Client: This site is mostly beta strands, where aromatic side chains lie among acidic ones. How does a binder cover the rings while satisfying the carboxylates and exposed backbone?

The target is a bacterial beta/gamma crystallin 'Greek key' domain-containing protein: MRRIIYLLLVVAMMTTTITPASASNVHVVGGGNGTCTYDGYHDYFSDVVFASTQVNSGPCSTVKVEAKIKVNGSWTIRSWYGYSGYVERSWGYDDFNWTRHTVWGGPSPAVWKIY

The starting nanobody is: QVQLVESGGGLVQPGGSLRLSCAASGSTVSANAHGWYRQAPGKQRELVAHIFFFGSTHYADSVKGRFTISRDNAKNTVYLQMNSLKPEDTAVYYCNERRGPPPGYYFYSGKAEESWGQGTQVTVSS

Co-folded model of the target and the binder:
């Protein structure tokens, strides 16, 4: 009881002393499907992710960006499509896991995650 | 060298409006992502509004519907229109620019390359 209460107070005090609240992380993973080349991108913070899927070369046009995020205590996947070789979206969250990127137009859809 | 210069802060009554400006030099506003952050005394700096590379926007829940981020590419300037201001909006507001990763097929991991302005004070008080 006393040790648990002390740990909770220390954690609360430590969280109130953190000055910068927004630190970002940038990840880029690209590839090719024999027909097109493309990149997946995300830049995430403690409470929001900004993400895109972009075709760099070739005739591919249908793309998707998705995020696995925690909202109101539950994990969910949010998604958005683009039809001109790119899509971008941002999502607010309580917690973040990954983005997923999809490009259609080659022999098979390219699908990959960025953590 | 990228420089971001904020202006348009000041003292305003509750319910009032201000427009903040962020004039960029050494970069092209249309090629990069931008954000407005704020920091009140004793609080952590928080994201207020962000405009992504292709024009998608995000707003903190506390300002959604009241604040609007925009760009004027001809003036190389980013704006924050703040309407229906509340005492809780009192803070120093910072402009941020985030540069995209190099183009092409690669793997990259790290912090965004970014620039910050020096801030402009917004005070909402009766």
């Amino acid at each position: 009881m006393r040790r648990i209460i002390y740990l909770l107070l220390v954690v609360a005090m430590m969280t109130t002393t953190i000055t910068p609240a927004s630190a970002s992380n940038v990840h880029v993973v690209g590839g090719g499907n024999g027909t097109c080349t493309y990149d997946g991108y995300h830049d995430y913070f403690s409470d929001v992710v900004f993400a895109s899927t972009q075709v760099n070369s070739g005739p591919c046009s249908t793309v998707k960006v998705e995020a696995k995020i925690k909202v109101n205590g539950s994990w969910t996947i949010r998604s958005w499509y683009g039809y001109s070789g790119y899509v971008e979206r941002s999502w607010g969250y309580d917690d973040f896991n990954w983005t997923r990127h999809t490009v259609w137009g080659g022999p098979s859809p390219a699908v990959w995650k960025i953590y | 060298q990228v420089q971001l210069v904020e202006s348009g802060g000041g003292l305003v009554q509750p319910g009032g409006s201000l427009r903040l400006s962020c004039a960029a030099s050494g970069s092209t506003v249309s090629a990069n992502a931008h954000g407005w952050y704020r920091q009140a005394p004793g609080k952590q700096r928080e994201l207020v509004a962000h405009i992504f590379f292709f024009g998608s926007t995000h707003y903190a829940d506390s300002v959604k519907g009241r604040f609007t981020i925009s760009r004027d590419n001809a003036k190389n300037t980013v704006y924050l229109q703040m309407n229906s201001l509340k005492p809780e909006d009192t803070a120093v507001y910072y402009c941020n620019e985030r540069r995209g990763p190099p183009p092409g097929y690669y793997f990259y991991s790290g912090k965004a390359e970014e620039s910050w302005g020096q801030g402009t004070q917004v005070t909402v008080s009766s």

Consultant: It approaches mainly through CDR2 and CDR3, with residues numbered sequentially along each chain. All structures and binding effects here are model predictions, not experimental findings.

Client: In CDR2, Ser56 packs against and hydrogen-bonds to target Glu88. What's the binding outcome of Ser56→Thr?

Consultant: A predicted improvement, making this the parent sequence. Threonine keeps those bonds and also reaches target Arg89 and Ser90. Its methyl probably adds packing without sacrificing the hydroxyl.

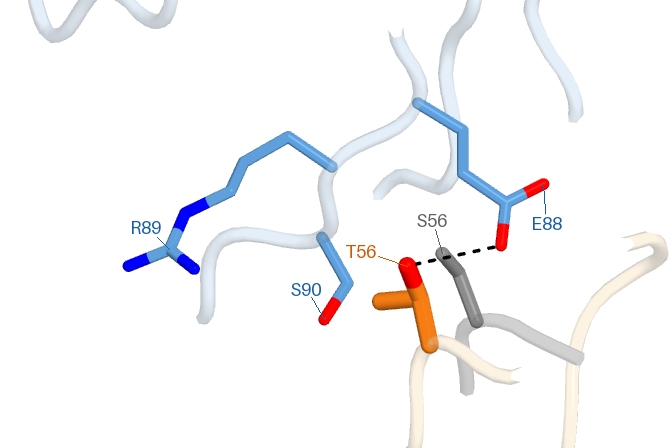
Ser56→Thr beside target Glu88, Arg89 and Ser90, with the old side chain gray, the new one orange and target residues blue. Here and below, any dashes link polar atoms that lie close in one sampled model; the description keeps to bonds found in a majority of the models.

Client: CDR2's Phe52 lies against target Tyr41, Phe50, Ala51 and Glu88, while CDR3's Pro103 grazes target Asp39, Gln54 and Asn56. Would a variant with Phe52→Leu and Pro103→Tyr beat the parent sequence?

Consultant: Probably not; it is predicted to fall far short. No reliable binding arrangement emerges. Losing the ring or the proline's rigidity could be responsible, but the replacements cannot be separated here.

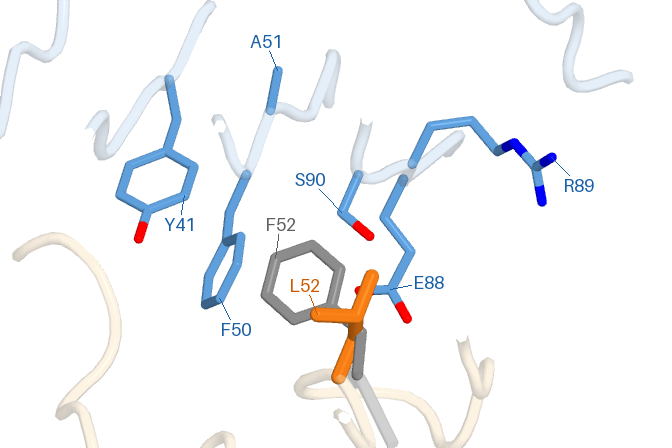
Phe52→Leu with target Tyr41, Phe50, Ala51 and Glu88.

Client: CDR2's Phe54 contacts target Tyr86 and Glu88, and CDR3's Tyr106 bonds backbone to backbone with target Gly30. Could Phe54→Arg with Tyr106→Gly weaken the interaction?

Consultant: Unlikely; the pair is predicted to strengthen it, and both carry forward. The binder shifts, with Arg54 retaining the packing and a backbone bond to Glu88, and Gly106 only skimming Gly30. Positive charge may suit the acidic surroundings, though neither replacement can be credited yet.

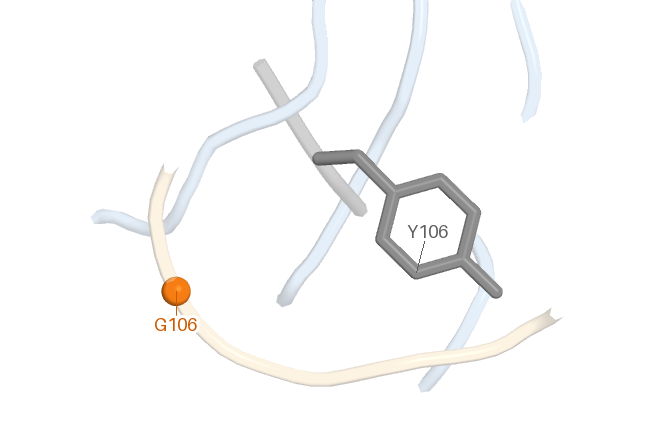
Tyr106→Gly, with the old binder laid onto the new pose and no target residue close enough to draw.

Client: CDR3's Gly100 hardly reaches target Tyr41. True or false: Gly100→Arg changes binding very little.

Consultant: False; predicted binding improves, and Arg100 joins the parent sequence. It forms a salt bridge with target Asp39, hydrogen-bonds to Ser52 and packs against Tyr41 and Gln54. The binder adjusts, bringing its Pro103 onto target Asn56. A long polar side chain apparently fills space that glycine leaves empty.

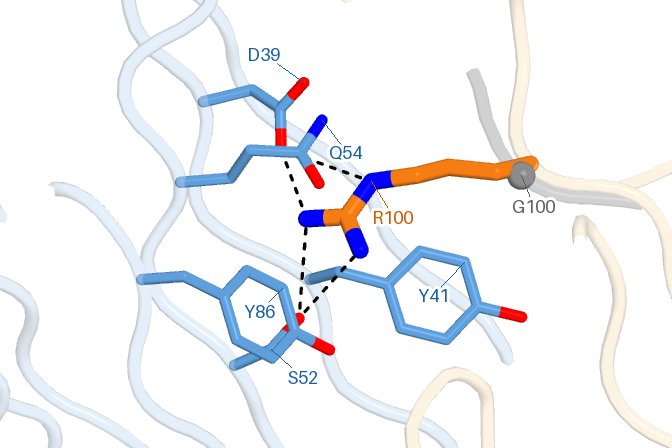
Gly100→Arg among target Asp39, Tyr41, Ser52 and Gln54.

Client: CDR2's Phe53 rests on target Tyr41. What does Phe53→Pro do to binding?

Consultant: The prediction is a large reduction. Proline leaves Tyr41 and just brushes target Glu88. Binder Leu47 gains contact with target Phe50 as the pose moves, but binder Arg54 and Gly55 lose their backbone bonds to Glu88. Proline likely distorts the loop besides removing the ring.

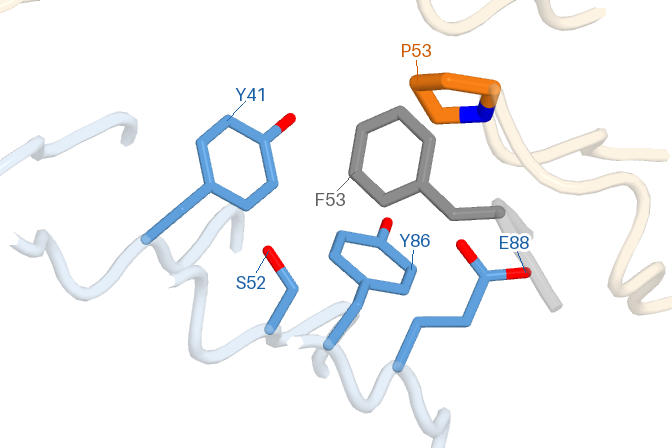
Phe53→Pro near target Tyr41 and Glu88.

Client: Would Phe53→Thr, at that same contact with Tyr41, outdo the parent sequence?

Consultant: Probably not; its predicted binding is weaker. Threonine makes only glancing contact with target Tyr86 and Glu88, and seems too short to cover Tyr41.

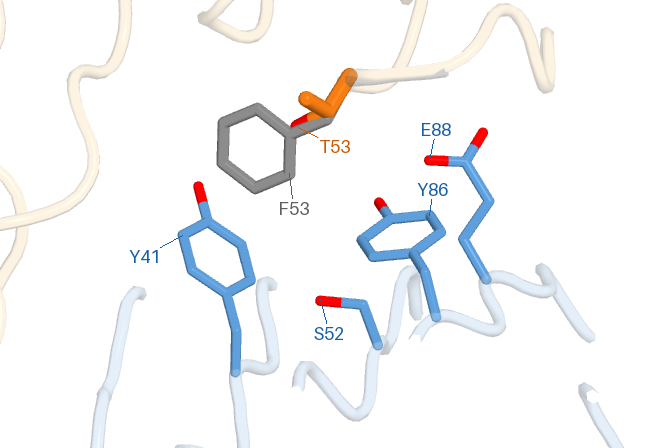
Phe53→Thr near target Tyr41, Tyr86 and Glu88.

Client: Binder Phe52 now touches target Ser52 as well. CDR3's Arg98 packs against target Val26 and forms a salt bridge with Asp43. Could Phe52→Ala with Arg98→Tyr weaken binding?

Consultant: Yes, the predicted weakening is large. Ala52 retains only target Glu88, Tyr98 keeps Val26 without the salt bridge, and binder Tyr105 leaves target Thr37. Lost aromatic packing and lost charge pairing could each contribute.

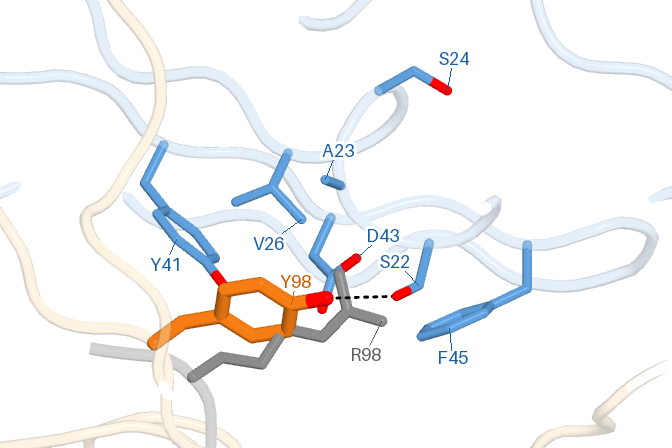
Arg98→Tyr with target Val26, Asp43 and Phe45.

Client: CDR2's His50 sits against target Phe45 and Phe50. True or false: His50→Tyr makes little difference.

Consultant: True, as modelled, so the parent sequence stays. Tyrosine keeps both contacts and adds a hydrogen bond to target Asp43, which may only repay the cost of displacing water.

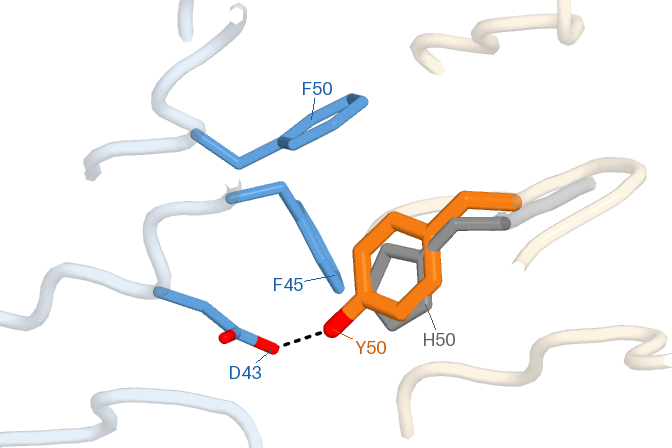
His50→Tyr with target Asp43, Phe45 and Phe50.

Client: Binder Arg100 engages target Asp39, Tyr41, Ser52 and Gln54. What's the outcome of Arg100→His?

Consultant: No meaningful shift in predicted binding, and arginine stays. In an altered pose, histidine hydrogen-bonds to Asp39 and packs against Tyr41. Reaching those residues may matter more than a full positive charge.

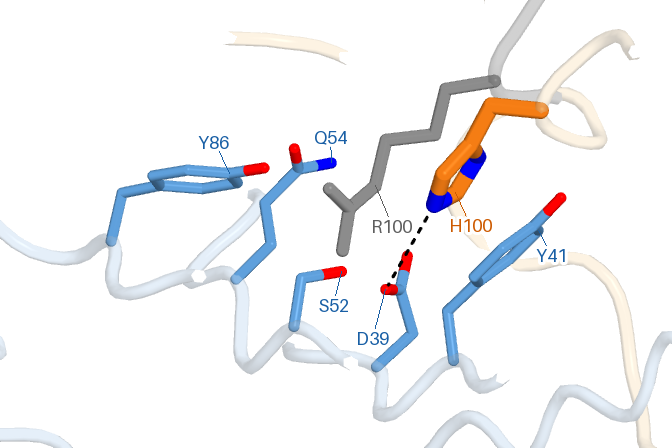
Arg100→His near target Asp39 and Tyr41.

Client: Binder Phe53 contacts target Tyr41, and CDR3's Ala112 contacts target Val26. If a variant with Phe53→Tyr and Ala112→Asp were built, would it win?

Consultant: Probably not; it is expected to bind less well. Tyr53 keeps its packing and adds a hydrogen bond to Tyr41, but Asp112 finds no stable partner. CDR3 rearranges, gaining backbone bonds to target Val26 and Val28 while losing Thr37. A carboxylate may be unwelcome beside valine, although the added hydroxyl could also be responsible.

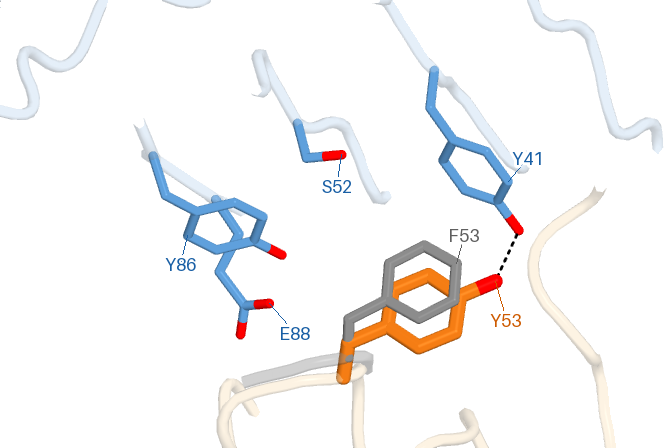
Phe53→Tyr beside target Tyr41.

Client: Binder Phe52 spans the patch around target Tyr41 and Phe50, and Arg100 pairs with target Asp39. Could combining Phe52→Leu and Arg100→His weaken the interaction?

Consultant: Yes, weaker binding is predicted. Leucine touches target Phe50, Glu88 and Arg89 but loses Tyr41, Ala51 and Ser52, while His100 keeps only Tyr41. Other contacts come and go as the binder moves. Since His100 alone makes little difference, leucine is the likelier cause, perhaps lacking the ring's breadth.

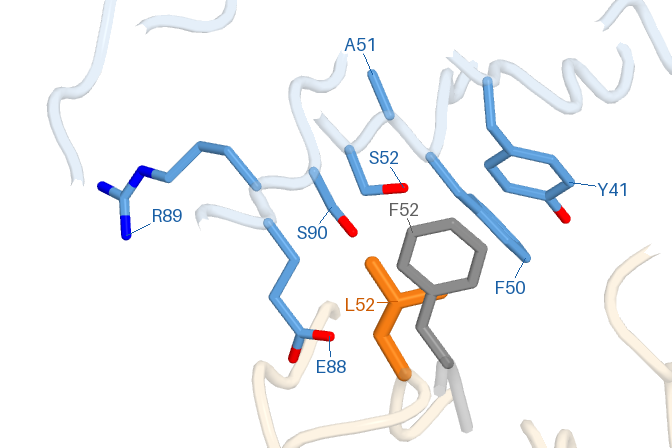
Phe52→Leu with target Tyr41, Phe50, Glu88 and Arg89.

Client: CDR3's Tyr105 leans on target Thr37. True or false: Tyr105→His leaves binding much the same.

Consultant: True in the prediction, and it is not carried forward. Histidine merely grazes target Gly30. In the shifted pose, binder Thr56 gains target Arg89, while Arg100 loses its salt bridge and its bond to target Ser52. Those contacts and the one with Thr37 may be dispensable.

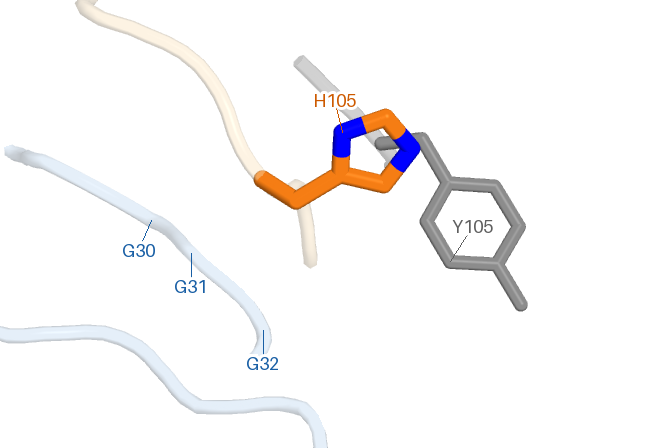
Tyr105→His near target Gly30, Gly31 and Gly32, with the old binder laid onto the new pose.

Client: Binder Arg54 packs against target Tyr86 and Glu88, with a backbone bond to the latter. What comes of reverting it, Arg54→Phe?

Consultant: A reduction in predicted binding. Phenylalanine makes the same contacts, and the shifted CDR3 even gains backbone bonds to target Val28 and Gly30, so contacts alone don't explain it. This variant isolates arginine's benefit, which plausibly comes from its charge near Glu88.

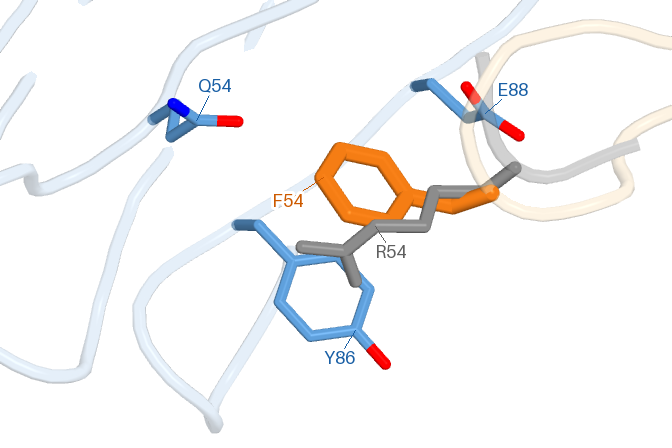
Arg54→Phe with target Gln54, Tyr86 and Glu88.

Client: Binder Arg98 touches target Val26 and pairs with Asp43. Would Arg98→Trp beat the parent sequence?

Consultant: Probably not; it falls short in the prediction. Tryptophan covers target Ser24, Val26 and Phe45 but forfeits the salt bridge. Elsewhere the binder gains a backbone bond to target Glu88 and loses Thr37. Extra packing apparently cannot replace the charge pair.

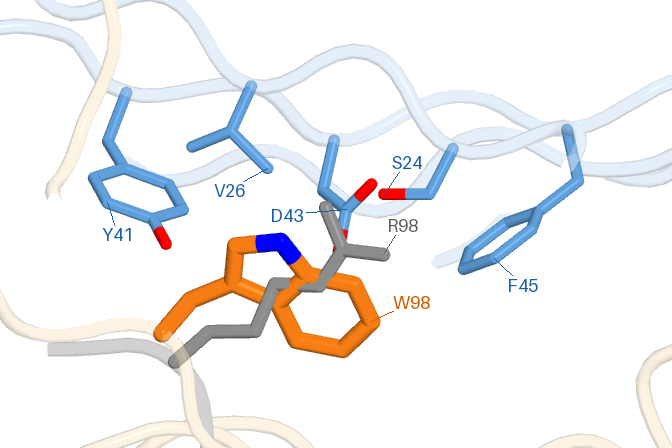
Arg98→Trp with target Ser24, Val26, Asp43 and Phe45.

Client: CDR3's Gly110 bonds backbone to backbone with target Val28. Could Gly110→Met weaken binding?

Consultant: Unlikely; it is expected to strengthen it, and Met110 is kept. The backbone bond persists, and binder Tyr108 gains hydrogen bonds to target Asp39 and Asn56, while Tyr105 leaves Thr37. Methionine adds no contact itself, so it may help by steadying the loop in a strand-like shape.

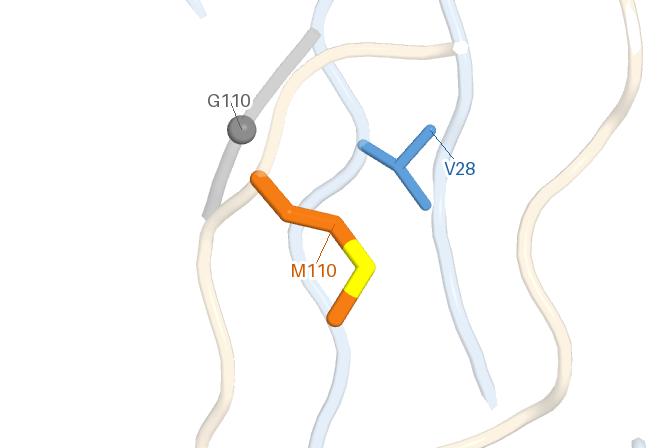
Gly110→Met beside target Val28.

Client: Which design is best overall?

Consultant: The one carrying Phe54→Arg, Ser56→Thr, Gly100→Arg, Tyr106→Gly and Gly110→Met. It is predicted to bind far better than the start, with a confidently modelled interface: QVQLVESGGGLVQPGGSLRLSCAASGSTVSANAHGWYRQAPGKQRELVAHIFFRGTTHYADSVKGRFTISRDNAKNTVYLQMNSLKPEDTAVYYCNERRRPPPGYGFYSMKAEESWGQGTQVTVSS

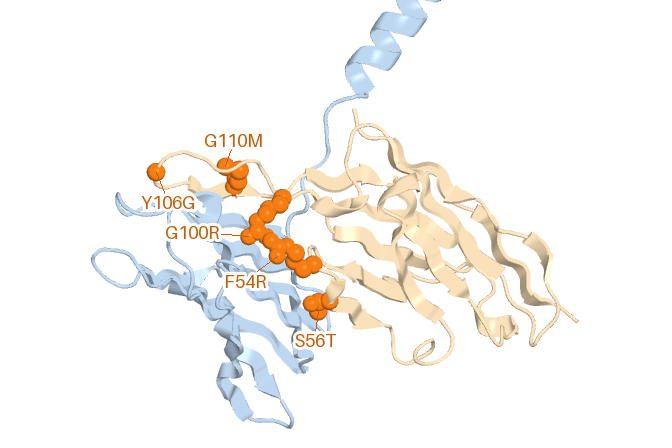
The final complex, with the target pale blue, the binder pale orange and side chains that differ from the start as orange spheres.

Client: What does this target want from a binder?

Consultant: The predictions favor phenylalanines at binder positions 52 and 53, covering the patch around target Tyr41, with either histidine or tyrosine at 50 against target Phe45 and Phe50. Near target Glu88, they favor arginine at 54, threonine at 56 and an undisturbed CDR2 backbone.

In CDR3, they favor arginine at 98 for target Asp43, arginine or histidine at 100 for Asp39 and Tyr41, and methionine over glycine at 110, where the loop pairs with the target's Val28–Gly30 strand.

They argue against smaller side chains at 52 or 53, especially proline at 53, and against trading Arg54 or Arg98 for an aromatic ring. Aspartate at 112 is also suspect, though it appears only alongside another replacement.